# Reading a nanobody interface, swap by swap

The target is a helix-hairpin-helix DNA-binding motif class 1 domain-containing protein from Oceanospirillales, possibly just one domain of it. The binder is a 115-residue nanobody.

Target sequence: MKIWNTFVKAALLSIMLSAGSAFSADTPQTAVNINNASIEQLEKMNGIGASKAQAIIEYRLQHGNFAKVDDIVKVKGIGPTFLEKNRAWLSVE

Starting binder: QVQLQESGGGLVQAGGSLRLSCAVSGITFNIKYRYWYRQAPGKQRELVAIIFLGGSALYADSAKGRFTISRDNTKNTVYLQMDNLKPEDTAVYYCNADHDSTLYWGQGTQVTVSS

Co-folded model of the target and the binder:
């Protein structure tokens, strides 16, 4: 049974959404939680080296936890291109 | 098997002090970065302090000037000295370490600061 042609095709690609409200993130696999990631875990991400990993830690110390993944662009040296390339591998929970 | 164990929590009046400890077992070398987190009732776990292998440290703004993280590499142990405690410091405190791409957490130690 078709539910919705345009909107539901995107939702049906995320079928696991309704079968389990396990997460609302769009990734089907374990993502890096930027609120508890270590410097070493952050350094393993593409486009993040030692200085950017430390900047993420310093942001968390100064401002507390990220409220949403998109807020990572507030960190010095991290911009929208990084976010677009890595969104599927990031989480805040 | 790597294991972390926190100790030193308890009940203390505002203005008091506590010293938390976190020992690591299951490895024979010191981990490069050691972390203290805390989780207050109804809030997400948040980073409080980090100490680097060489002993330099960074602190959350809420902890600066009151908390001191330190490490004893001969015991593979990290400490959090907490002075001038306030009721808002009430939380479960967790130590954390990363080894071989795996995060290890202790079970936590309760700190309760009464006014």
């Amino acid at each position: 049974m078709k539910i919705w042609n345009t909107f539901v095709k995107a939702a049906l690609l995320s079928i696991m959404l309704s079968a389990g409200s396990a997460f609302s993130a769009d990734t089907p696999q374990t993502a890096v939680n930027i609120n508890n990631a270590s410097i070493e875990q952050l350094e393993k991400m593409n486009g993040i080296g030692a200085s950017k990993a430390q900047a993420i830690i310093e942001y968390r110390l100064q401002h507390g936890n990220f409220a949403k993944v998109d807020d990572i662009v507030k960190v010095k040296g991290i911009g929208p291109t990084f976010l677009e390339k890595n969104r599927a591998w990031l989480s805040v929970e | 098997q790597v294991q972390l164990q926190e100790s030193g929590g308890g009940l203390v009046q505002a203005g008091g002090s506590l010293r938390l400890s976190c020992a690591v077992s299951g490895i024979t070398f010191n981990i490069k970065y050691r972390y203290w987190y805390r989780q207050a009732p109804g809030k997400q776990r948040e980073l409080v302090a980090i100490i680097f292998l060489g002993g330099s440290a960074l602190y959350a703004d809420s902890a600066k000037g009151r908390f001191t993280i330190s490490r004893d590499n001969t015991k593979n142990t990290v400490y959090l000295q907490m002075d001038n405690l306030k009721p808002e410091d009430t939380a479960v405190y967790y130590c954390n370490a990363d080894h071989d791409s795996t995060l290890y957490w202790g079970q936590g130690t309760q700190v309760t600061v009464s006014s």

All structures and outcomes here are a model's predictions, unverified by experiment. Numbering runs sequentially along each chain, not by an antibody scheme.

The nanobody starts out using both loops and framework. Its Y33, Y35 and I50 cover target S38, I39 and E40, while Y37 hydrogen-bonds to target N36 and R60. Binder L47, L58 and A60 gather around target L61, and CDR3 lies along target N36, S38, Q41 and K44. Each variant is built on, and compared with, the best design so far: the reference.

## Variant 1: L103->N

Our model estimates that L103->N leaves binding about the same. In CDR3, leucine rests against target N36 and Q41. Asparagine instead hydrogen-bonds to S38, Q41 and the N36 backbone, apparently an even trade. The reference stays.

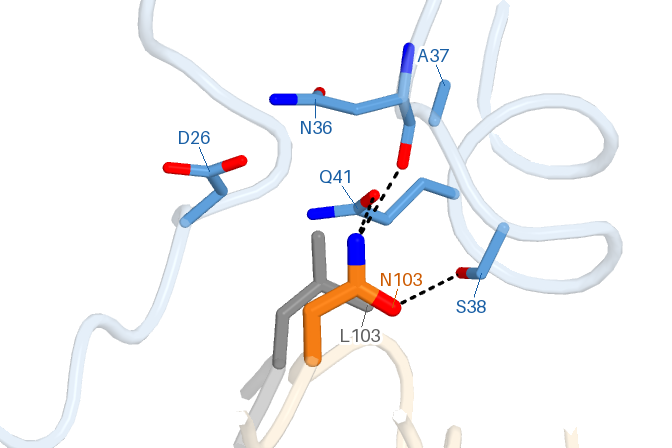
L103->N near target N36, S38 and Q41, with the old side chain gray, the new one orange and target residues blue. Only one of the repeated predictions is pictured each time, with dashes for its possible hydrogen bonds; the discussion ignores those that don't recur across predictions.

## Variant 2: L58->I

The binder is altered by L58->I, and its predicted grip loosens sharply. This CDR2 leucine sits against target L61. With isoleucine, the model cannot place the binder confidently, so there are no reliable contacts to explain the loss.

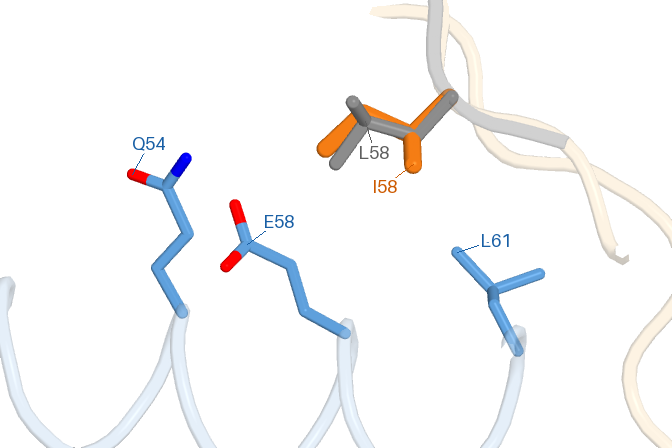
L58->I near target Q54, E58 and L61.

## Variant 3: Y35->I

Given Y35->I, the model expects much weaker binding. The CDR1 tyrosine lies on target S38 and hydrogen-bonds to the I39 backbone. Isoleucine, shorter and lacking a hydroxyl, only grazes I39. Despite gains elsewhere, binder Y37 also loses its bonds to target N36 and R60, suggesting that the two tyrosines anchor together.

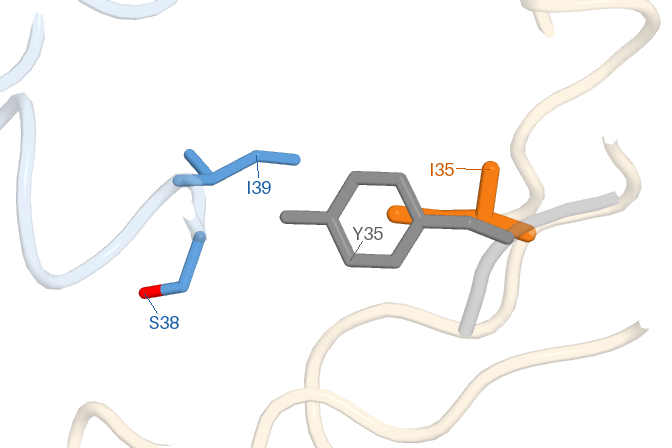
Y35->I beside target S38 and I39.

## Variant 4: L58->Y

We estimate that L58->Y diminishes binding. The bulkier tyrosine hardly reaches target L61, and a new bond from binder D98 to the target's Q41 backbone does not compensate. Leucine's shape seems to matter here.

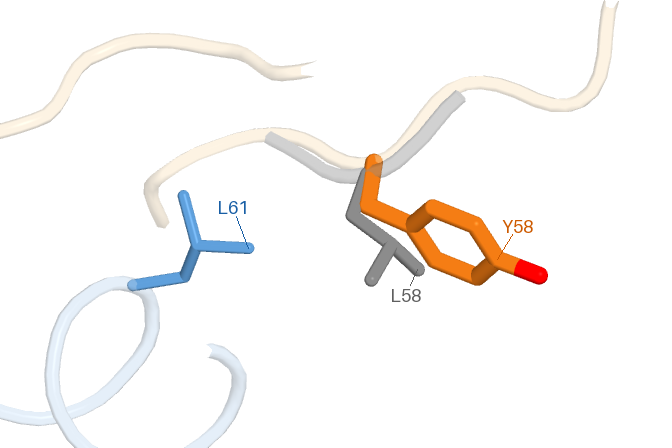
L58->Y beside target L61, with the old binder overlaid on the new pose.

## Variant 5: D98->E

With D98->E, the modelled grip is far looser. The CDR3 aspartate hydrogen-bonds to target S38, close to the negatively charged E40. Glutamate keeps that bond and adds contacts with E40 and Q41. Its extra length may press like charges together, outweighing the gains.

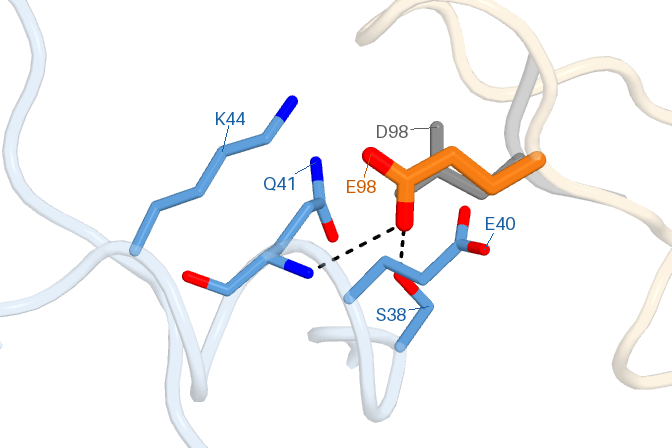
D98->E among target S38, E40, Q41 and K44.

## Variant 6: S56->K and L103->N

Given S56->K and L103->N, predicted binding improves. In CDR2, serine has no lasting target contact, while lysine brushes target Q54. N103 hydrogen-bonds to target Q41 and the N36 backbone. Since L103->N alone was neutral, the lysine probably supplies the gain. This becomes the reference.

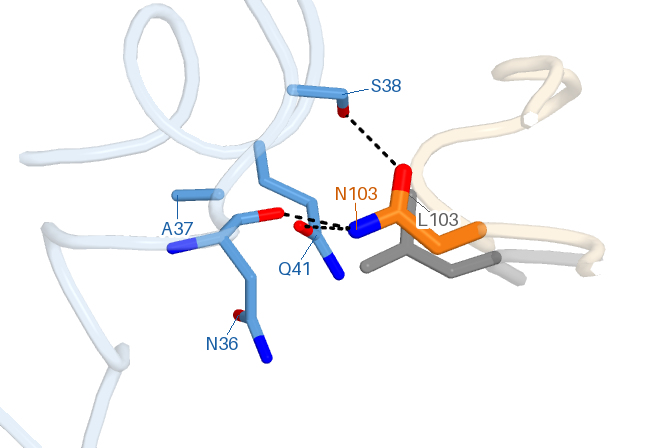
L103->N near target N36, S38 and Q41, with the old binder overlaid on the new pose.

## Variant 7: T28->I

Our model estimates that T28->I boosts binding. Neither residue at this CDR1 position holds a contact with the target. Elsewhere, binder L58 picks up target E58, while N103 loses its bond to target N36. These mixed shifts don't explain the gain, but I28 joins the reference.

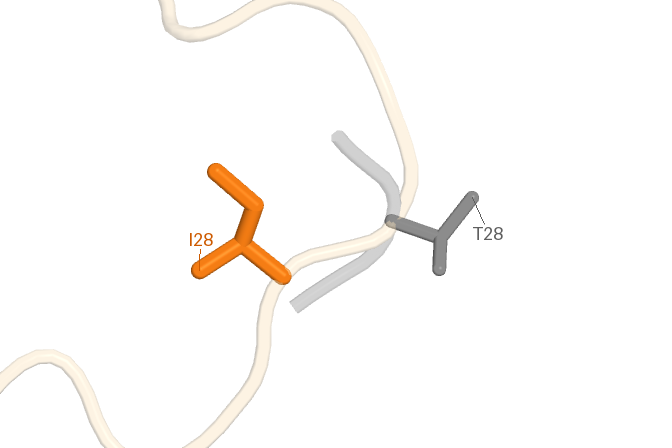
T28->I, with no target residue near enough to draw.

## Variant 8: Y33->T and F52->Q

The binder receives Y33->T and F52->Q, and its computed grip slackens greatly. Threonine gives up the tyrosine's contacts with target I39 and E40. In CDR2, glutamine trades phenylalanine's packing on target Q54 for a hydrogen bond to E58. Removing both rings may cost too much packing, though the swaps' shares can't be separated.

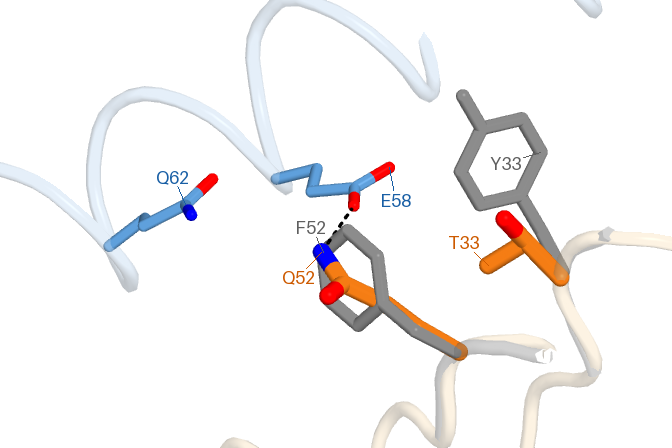
Y33->T and F52->Q with target E58 and Q62, the old binder overlaid on the new pose.

## Variant 9: Y33->D

Given Y33->D, the model expects stronger binding. Aspartate leaves target E40 and only skims I39, so the tyrosine ring is dispensable. Meanwhile, binder Y37 and W105 settle against target N36, and A60 against target L61. That reseating may be the benefit, since an acid has no obvious advantage near E40. D33 is carried forward.

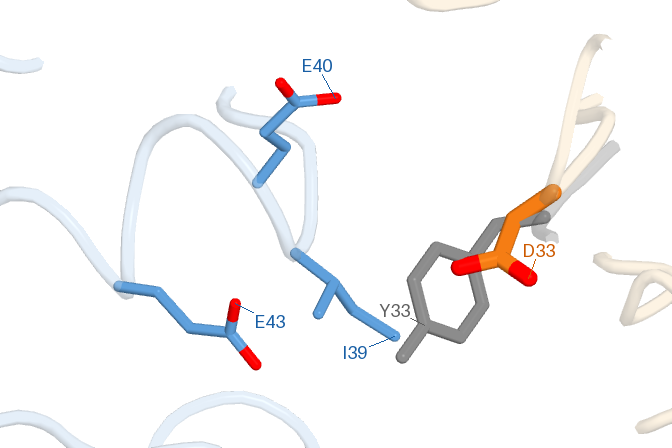
Y33->D near target I39, E40 and E43.

## Variant 10: L58->K and S101->A

We estimate that L58->K with S101->A weakens binding. Lysine leaves target L61 to form a salt bridge with E58. In CDR3, position 101 loses its backbone bond to target K44, but alanine nestles against E40, Q41 and K44. Neither swap is isolated, though losing the leucine fits the earlier results at 58. The reference stands.

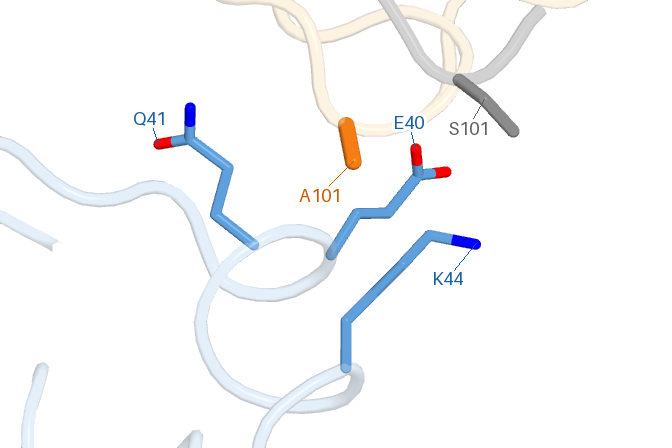
S101->A beside target E40, Q41 and K44.

## Variant 11: L53->I

After L53->I, the predicted grip is essentially unchanged. Neither side chain at this CDR2 position engages the target steadily, which probably explains the indifference. The reference keeps leucine.

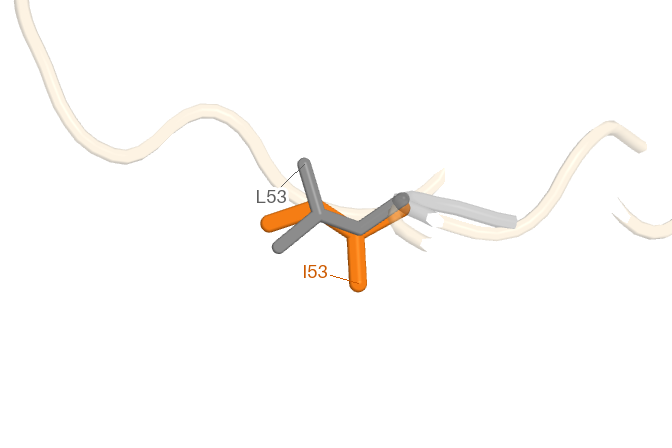
L53->I, with no target residue in range.

## Variant 12: S101->L and N103->R

Given S101->L and N103->R, expected binding declines. Leucine leans on target E40, Q41 and K44, but the backbone bond to K44 goes. Arginine reaches beyond asparagine's Q41 contact to target N36 and S38. Binder Y37 and L47 lose packing on target N36 and I57, respectively, so the added bulk may unseat the framework.

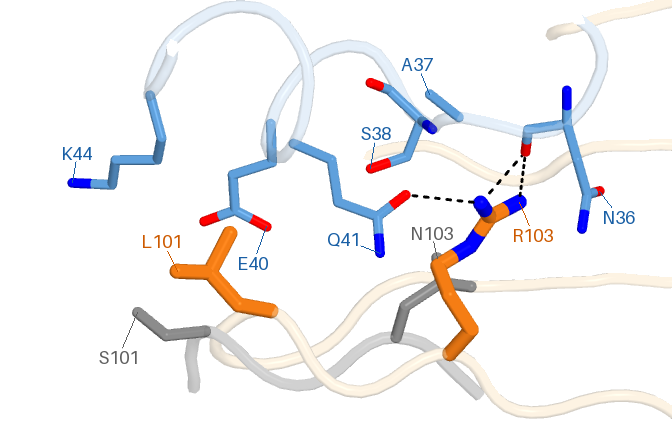
S101->L and N103->R along target N36, S38, E40, Q41 and K44.

## Variant 13: N103->H

Our model estimates that N103->H greatly reduces binding. Histidine keeps the target Q41 contact, adds S38 and hydrogen-bonds to the N36 backbone, while binder L47 loses target I57. A rigid ring may fit poorly, but the contacts don't explain so large a drop.

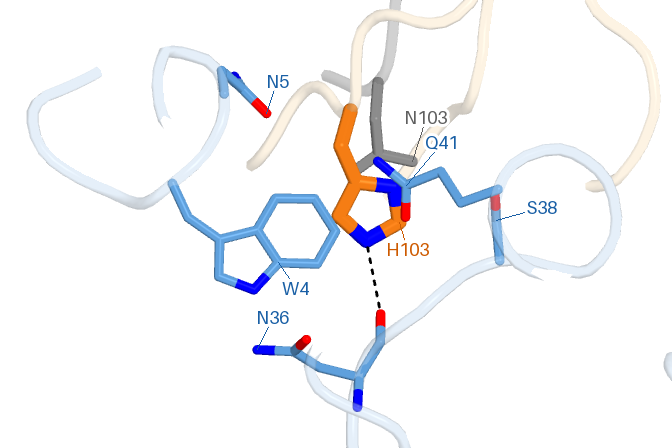
N103->H with target W4, N5, N36, S38 and Q41.

## Variant 14: K56->S

The reversion K56->S loosens the modelled grip. It removes the light touch on target Q54 and confirms that lysine contributes to the prediction. So slight a contact hints at a longer-range effect, perhaps attraction to acidic target residues such as E58. K56 stays.

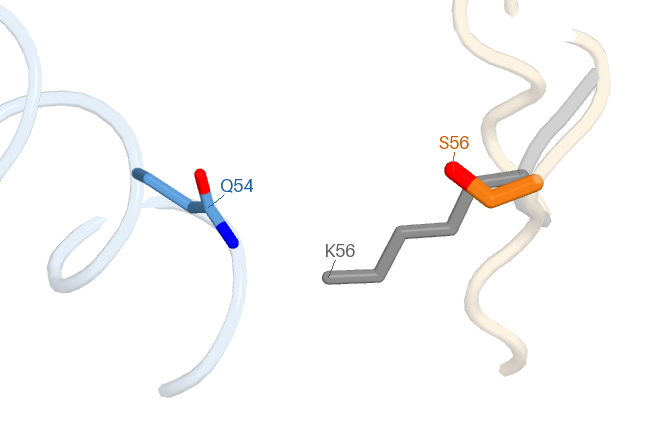
K56->S near target Q54.

## Variant 15: N103->V

Given N103->V, the model expects poorer binding. Valine still meets target Q41, but binder L47 again loses target I57. Greasiness alone is an unlikely cause, since leucine matched asparagine earlier. Valine's branching next to the backbone may suit this spot less well.

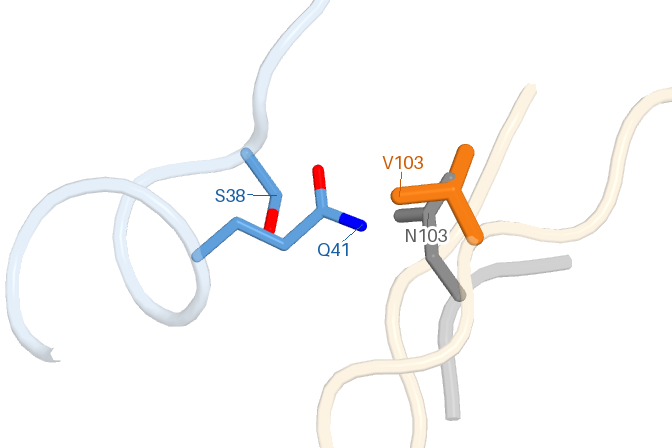
N103->V beside target S38 and Q41.

## Variant 16: D98->E and N103->Y

We estimate that D98->E with N103->Y cuts binding sharply. Glutamate keeps aspartate's bond to target S38 and its closeness to E40. Tyrosine adds contacts with target N36 and S38, while binder L47 loses target I57. D98->E was very costly alone, so the tyrosine's share is unclear. The reference is retained.

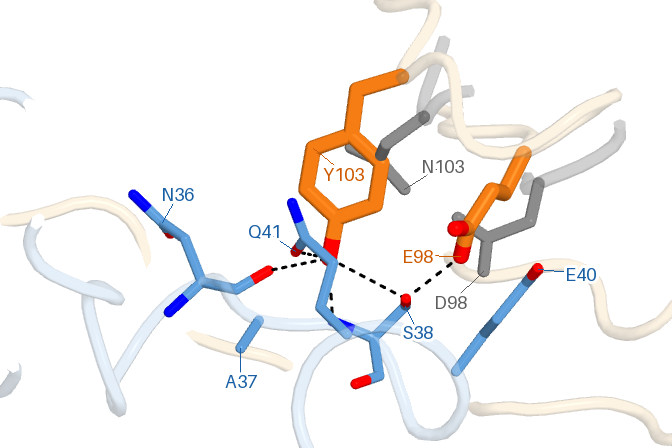
D98->E and N103->Y along target N36, S38, E40 and Q41.

## The resulting design

The best design is variant 9, carrying T28->I, Y33->D, S56->K and L103->N. It is predicted to bind far better than the starting nanobody, with a confidently modelled interface.

Final binder: QVQLQESGGGLVQAGGSLRLSCAVSGIIFNIKDRYWYRQAPGKQRELVAIIFLGGKALYADSAKGRFTISRDNTKNTVYLQMDNLKPEDTAVYYCNADHDSTNYWGQGTQVTVSS

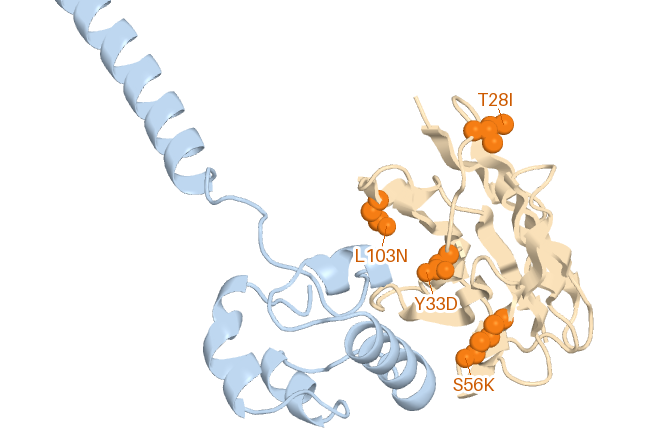
The final complex, with the target pale blue, the binder pale orange and the changed side chains as orange spheres.

## What this target wants

The predictions favor a binder that holds two patches. At target N36 to K44, binder Y35 and Y37 provide rings that both pack and hydrogen-bond, supported by W105 on N36 and F52 on I39. At target L61, binder L47, L58 and A60 supply nonpolar packing, and D61 adds a backbone bond. Of these positions, only 35 and 58 were changed alone, and both prefer their original residues.

In CDR3, the model favors short aspartate at 98 and asparagine or leucine at 103. Serine at 101 is the safer choice, though it was only replaced alongside other swaps. Around the edges, the model prefers lysine at 56, aspartate at 33 and isoleucine at 28, for less certain reasons.

The predictions argue against losing the tyrosine at 35, reshaping the leucine at 58, lengthening the acid beside target E40, or placing histidine or valine at 103. Extra contacts, even a salt bridge, do not reliably improve predicted binding to this target.